The target is a STAS domain-containing protein from Shewanella.

Target sequence: MAVQVERKANFLILTFSDELNIFTVREHWEVLMALRGEPVSQLLVDVSAVTDLDTAGIQLLAWFCHQLPVEESRQFLGGDNPVVSRLVTLFSPEAPSLAAWLGNQETQ

Starting nanobody, numbered sequentially along the chain: QVQLQESGGGLVQAGGSLRLSCAASGNIDSIIVTGWYRQAPGKERELVASISINGRITYADSVKGRFTISRDNAKNTVYLQMNSLKPEDTAVYYCAAARFSRGVLPVNREKGYNYWGQGTQVTVSS

All structures and outcomes here were predicted by computer, and none was tested at the bench.

## Round 1: R56->Y

The CDR2 mutation R56->Y was predicted to be damaging relative to the starting design, which remained the incumbent (the best design so far). The arginine had rested against target A49, whereas the tyrosine variant could not be placed reliably on the target. A rigid, uncharged ring may be a poor substitute for a flexible cation near target D46.

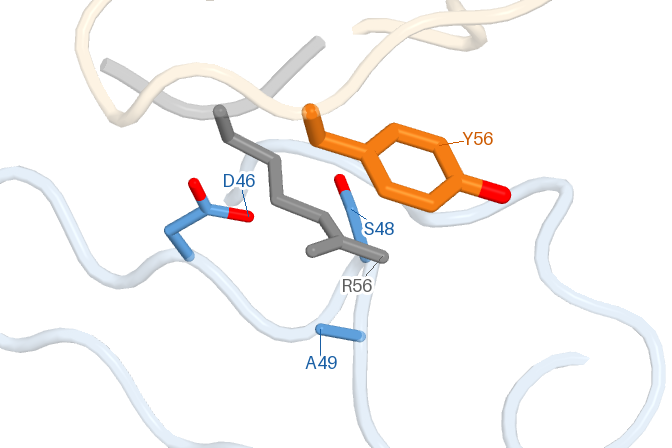
R56->Y beside target D46, S48 and A49, with the old side chain gray, the new one orange and target residues blue. Each close-up shows one of several predicted models, with close polar atoms joined by dashes; the text goes by what most predictions agree on, which may be fewer bonds.

## Round 2: S101->H, G103->V, L105->H

Together, S101->H, G103->V and L105->H in CDR3 reduced predicted binding. The original residues had hydrogen-bonded through their backbones to the target strand: S101 to Q75, G103 to R74 and F76, and L105 to F76. L105 had also lain against target L77. The variant had no dependable pose. The new side chains may have disturbed the strand pairing, though no single mutation could be blamed.

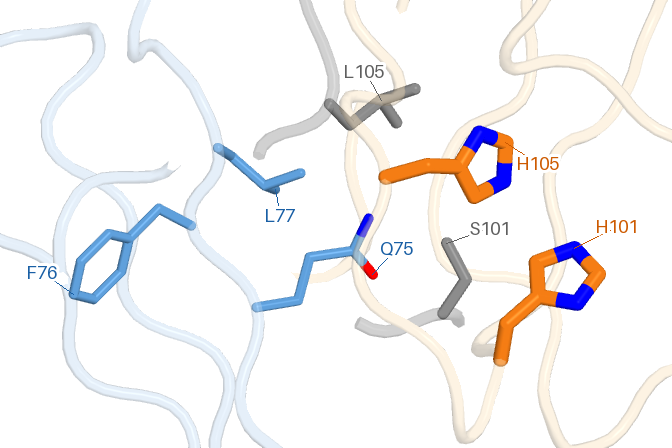
L105->H and S101->H, overlaid on the incumbent's pose, with target Q75, F76 and L77.

## Round 3: F100->K

F100->K in CDR3 was predicted to be damaging. The phenylalanine had covered target F11, Q42 to L44 and S73 to Q75, and with lysine the binding mode became uncertain. This partly hydrophobic patch probably disfavors a charged group.

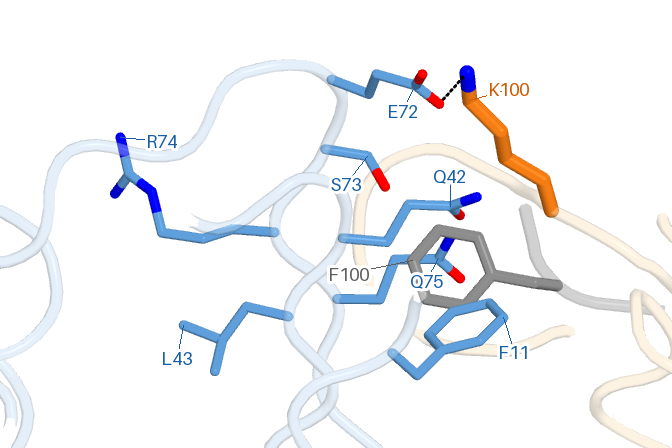
F100->K among target F11, Q42, L43 and E72 to Q75.

## Round 4: R99->N

Predicted binding fell with R99->N in CDR3, and no reliable complex emerged. The arginine had only grazed target Q75, so its contacts did not explain the loss.

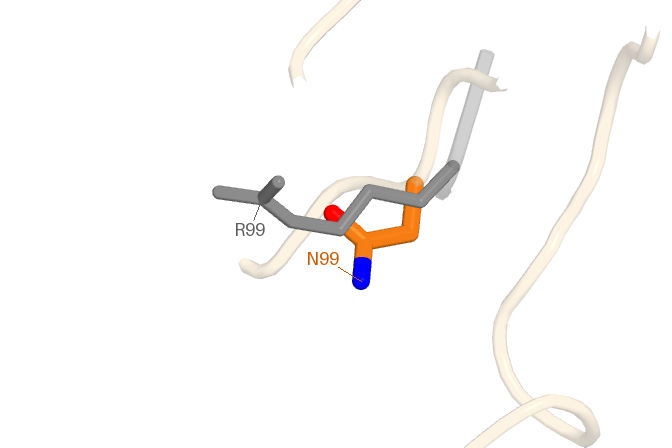
R99->N, with no target residue near enough to draw.

## Round 5: P106->S

P106->S in CDR3 greatly improved predicted binding, and the variant became the incumbent. Proline had packed against D80 in a target loop. Serine made only light contact there, and binder V104 lost its packing on target F76, so packing did not account for the gain. Serine may have helped by loosening the backbone and supplying hydrogen-bond donors that proline lacks.

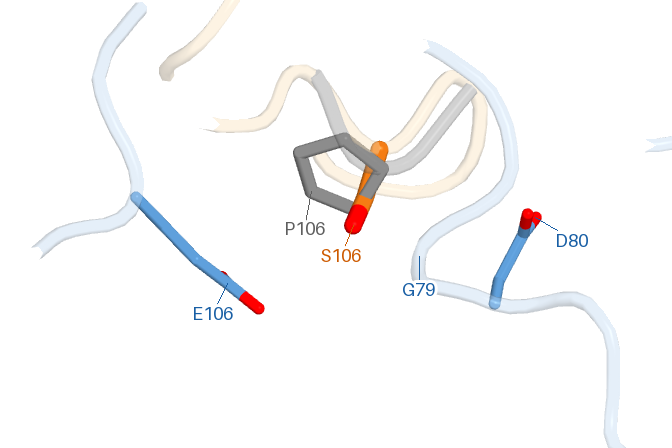
P106->S near target G79, D80 and E106.

## Round 6: S30->N, F100->M, G112->H

The combination of S30->N in CDR1 with F100->M and G112->H in CDR3 was predicted to be advantageous, and all three were carried forward. M100 kept the phenylalanine's contacts with target F11, Q42, R74 and Q75, but not with L43 or S73. N30 brushed target Q42 as well as F11, and H112 just reached target Q105, where glycine had made no lasting contact.

Elsewhere, the backbones of binder R102 and G103 gained hydrogen bonds to target Q75, and binder V104 returned to target F76. A flexible methionine may have let the loop settle closer to the strand, but the mutations' contributions could not be separated.

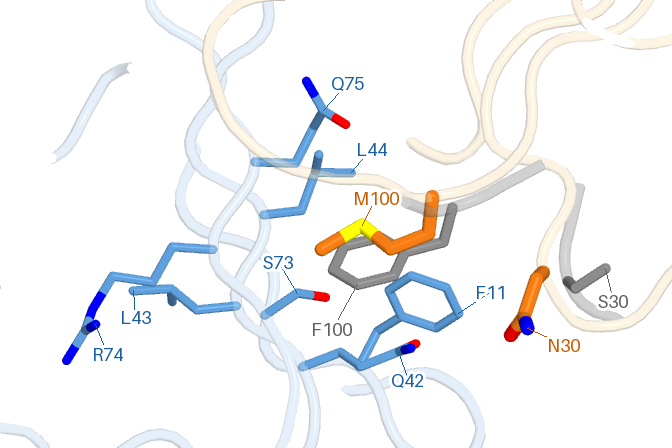
F100->M and S30->N with target F11, Q42 to L44 and S73 to Q75.

## Round 7: N54->R, R56->V, S101->H

N54->R and R56->V in CDR2, with S101->H in CDR3, sharply reduced predicted binding. In the incumbent, N54 hydrogen-bonded to target T15 and D46, while R56 formed a salt bridge with D46 and a hydrogen bond to target S48. R54 kept the T15 bond and paired with target E6, but left D46, which V56 hardly reached. H101 kept the backbone bond to target Q75 and lost the one to S73. Leaving D46 without either partner was a plausible cost that the new salt bridge did not repay.

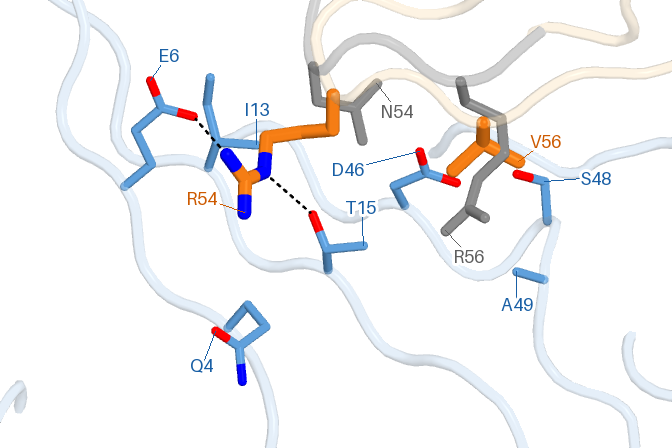
N54->R and R56->V with target E6, I13, T15, D46, S48 and A49.

## Round 8: S101->G

S101->G was predicted to be tolerated, and the incumbent stayed. Glycine kept the backbone hydrogen bond to target Q75 and dropped the one to S73, suggesting that neither that bond nor the serine hydroxyl was essential.

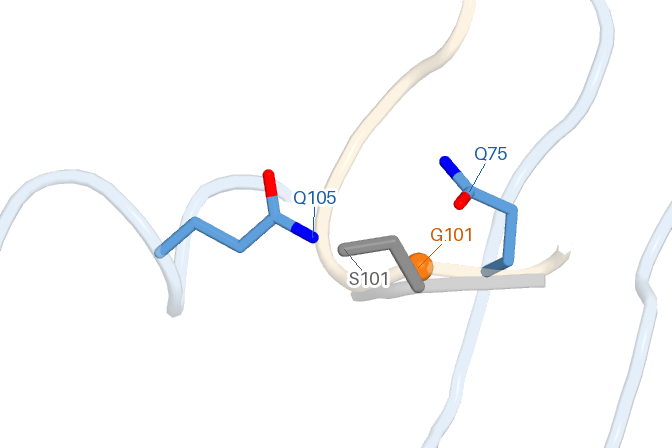
S101->G near target Q75 and Q105.

## Round 9: S101->Y

With S101->Y, predicted binding was reduced. Like glycine, tyrosine kept the bond to target Q75 and lost the one to S73, so that loss was an unlikely cause. Binder I32 also came away from target L44, while binder R56 gained packing on target S48. The large ring may have shifted how the nanobody sat.

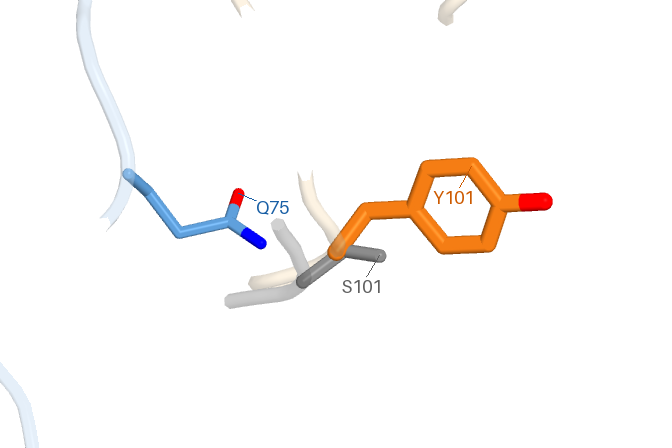
S101->Y beside target Q75.

## Round 10: G103->S

G103->S was predicted to be highly damaging. Binder G103 had paired backbone to backbone with target R74 and F76, and serine kept only a bond to Q75. Its neighbors suffered too: binder R102 lost its bond to target Q75, and binder L105 its bond to target G78. The position probably needed the close approach or backbone angles that glycine allows, which would also fit the round 2 variant carrying valine.

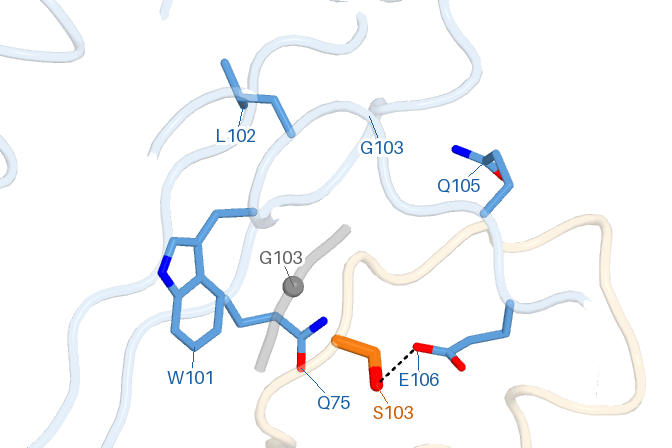
Binder G103->S with target Q75, W101, L102, G103, Q105 and E106.

## Round 11: G55->D, S101->G, L105->P

Predicted binding dropped steeply when G55->D in CDR2 was combined with S101->G and L105->P. Position 55 made no stable target contact before or after, and S101->G alone had been tolerated. L105 had formed backbone hydrogen bonds with target F76, G78 and G79. Proline packed on target Q75 and L77 but made none of those bonds, and binder G103 also came unpaired from F76. Lacking an amide hydrogen, proline was the likeliest cause, although an effect of D55 on CDR2 could not be excluded.

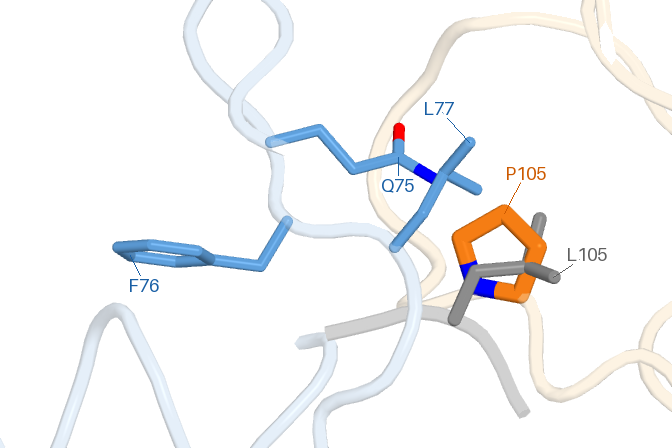
L105->P against target Q75, F76 and L77.

## Round 12: D29->T, R56->H, M100->E

D29->T in CDR1, R56->H and M100->E were jointly predicted to be damaging. Position 29 stayed peripheral. H56 lay against target S48 without the arginine's salt bridge to D46. E100 kept contact with target F11 and hydrogen-bonded to Q42, but lost the methionine's packing on R74 and Q75 and brought its negative charge near target E72. Either the lost salt bridge or the added repulsion could have been responsible.

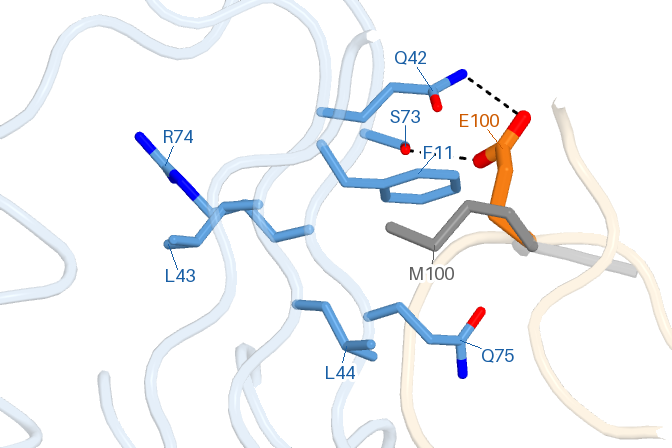
M100->E with target F11, Q42 to L44 and S73 to Q75.

## Round 13: V104->L

V104->L in CDR3 was predicted to be advantageous and gave a new incumbent. Valine had touched target F76 and L102. Leucine kept both, reached target G78, G79 and the helix residue V84, and formed a backbone hydrogen bond with target G103. The longer side chain appeared to fill this hydrophobic pocket better, even though binder I32 lost contact with target L44.

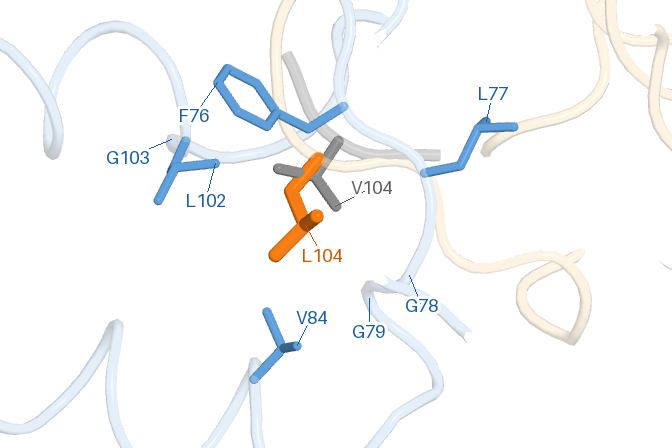
V104->L among target F76 to G79, V84, L102 and G103.

## Round 14: N54->H

N54->H left predicted binding essentially unchanged and was not kept. Histidine retained the asparagine's packing on target I13 and its hydrogen bond to D46, trading the bond to T15 for packing on D46. Either polar side chain seemed an adequate partner for the aspartate.

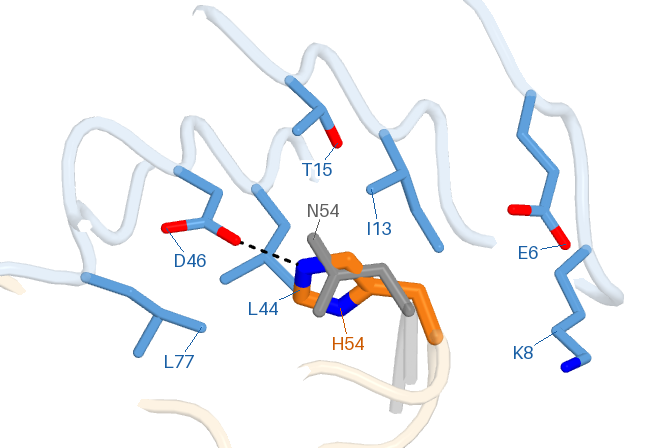
N54->H with target K8, I13, T15, L44 and D46.

## Round 15: L104->Q

L104->Q reduced predicted binding. Glutamine hydrogen-bonded to the backbone of target G79 and still touched target L102, but gave up the leucine's packing on F76, G78 and V84. Binder L105 and S106 also lost their bonds to G79. A polar amide was apparently poor compensation for hydrophobic filling.

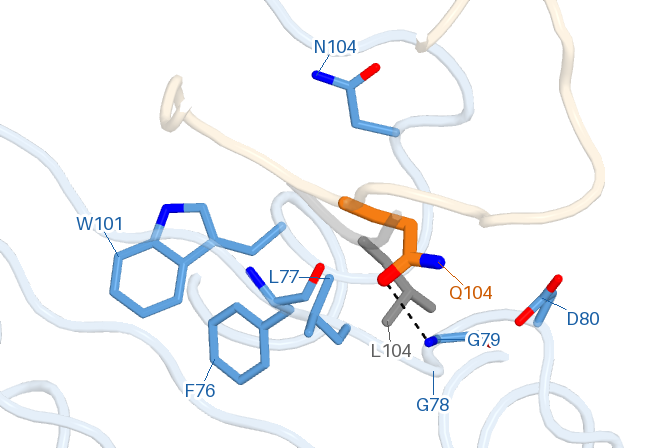
L104->Q near target F76 to D80, W101 and N104.

## Round 16: N54->H, S101->G, K111->E

N54->H and S101->G, together with K111->E in CDR3, were predicted to be tolerated, and the incumbent was retained. H54 again bonded to target D46, and G101 kept the backbone bond to target Q75. K111 had only skimmed target T107, while E111 rested on Q108. The charge at this position seemed to matter little by this stage.

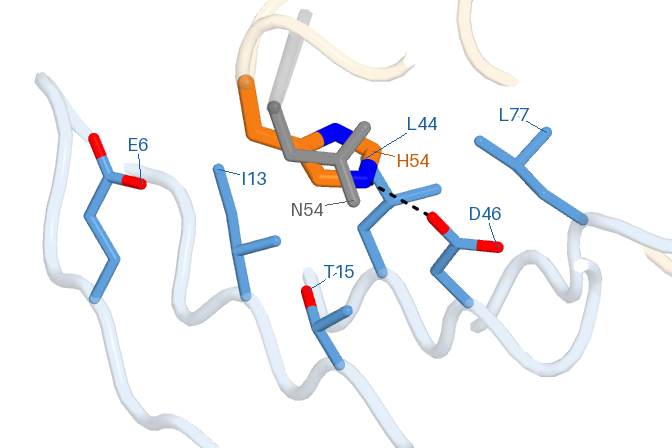
N54->H with target E6, I13, T15, L44, D46 and L77.

## Round 17: D29->Q

Predicted binding was about the same with D29->Q, which was not adopted. Both side chains made only glancing contact with target F11, consistent with a position at the rim of the interface.

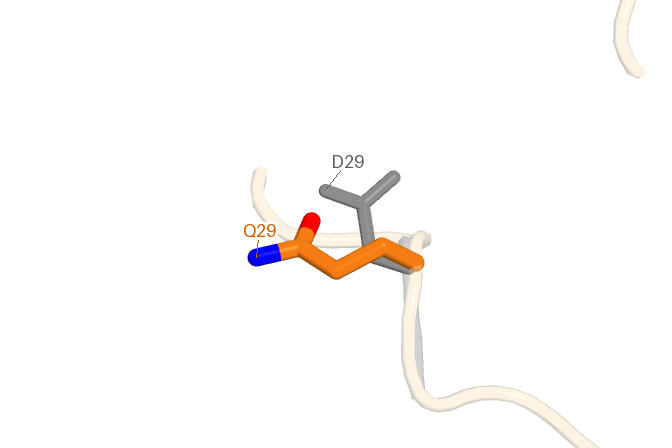
D29->Q, with no target residue within drawing range.

## Final design and target preferences

The best design came from round 13 and carried S30->N, F100->M, V104->L, P106->S and G112->H. Its interface was modelled with confidence, and its predicted binding was far better than that of the starting design.

Final sequence: QVQLQESGGGLVQAGGSLRLSCAASGNIDNIIVTGWYRQAPGKERELVASISINGRITYADSVKGRFTISRDNAKNTVYLQMNSLKPEDTAVYYCAAARMSRGLLSVNREKHYNYWGQGTQVTVSS

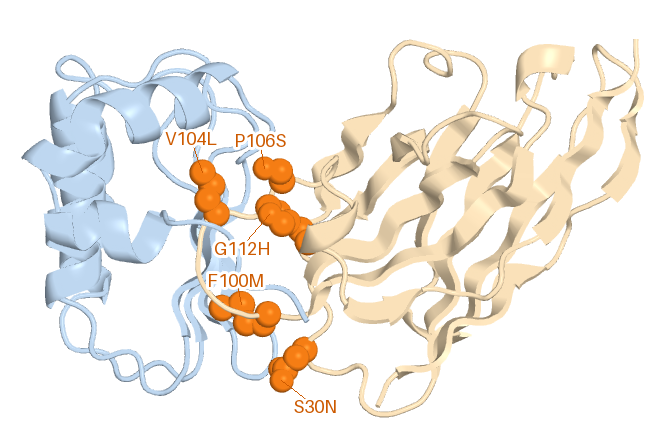
The final complex, with the target pale blue, the binder pale orange and side chains that differ from the start as orange spheres.

The predictions favored a CDR3 whose backbone paired with target Q75 to G79. This called for glycine at binder position 103, a small residue at 101, and a backbone able to donate a hydrogen bond at 105, where leucine also covered target L77. Serine at 106, which finally bonded to the backbone of target G79 and D80, was much preferred to proline.

Hydrophobic side chains anchored this stretch: methionine or phenylalanine at 100 against target F11, Q42 and Q75, and leucine at 104 against target F76, V84 and L102. In CDR2, the predictions favored partners for target D46, namely asparagine or histidine at 54 and arginine at 56. Positions 29 and 111 appeared more permissive.

The features to avoid were charge at 100, bulk at 101, a side chain at 103, a polar residue at 104 and probably proline at 105. Every variant that replaced binder R56 fared worse, as did the one that replaced R99, despite that residue's scant contact with the target.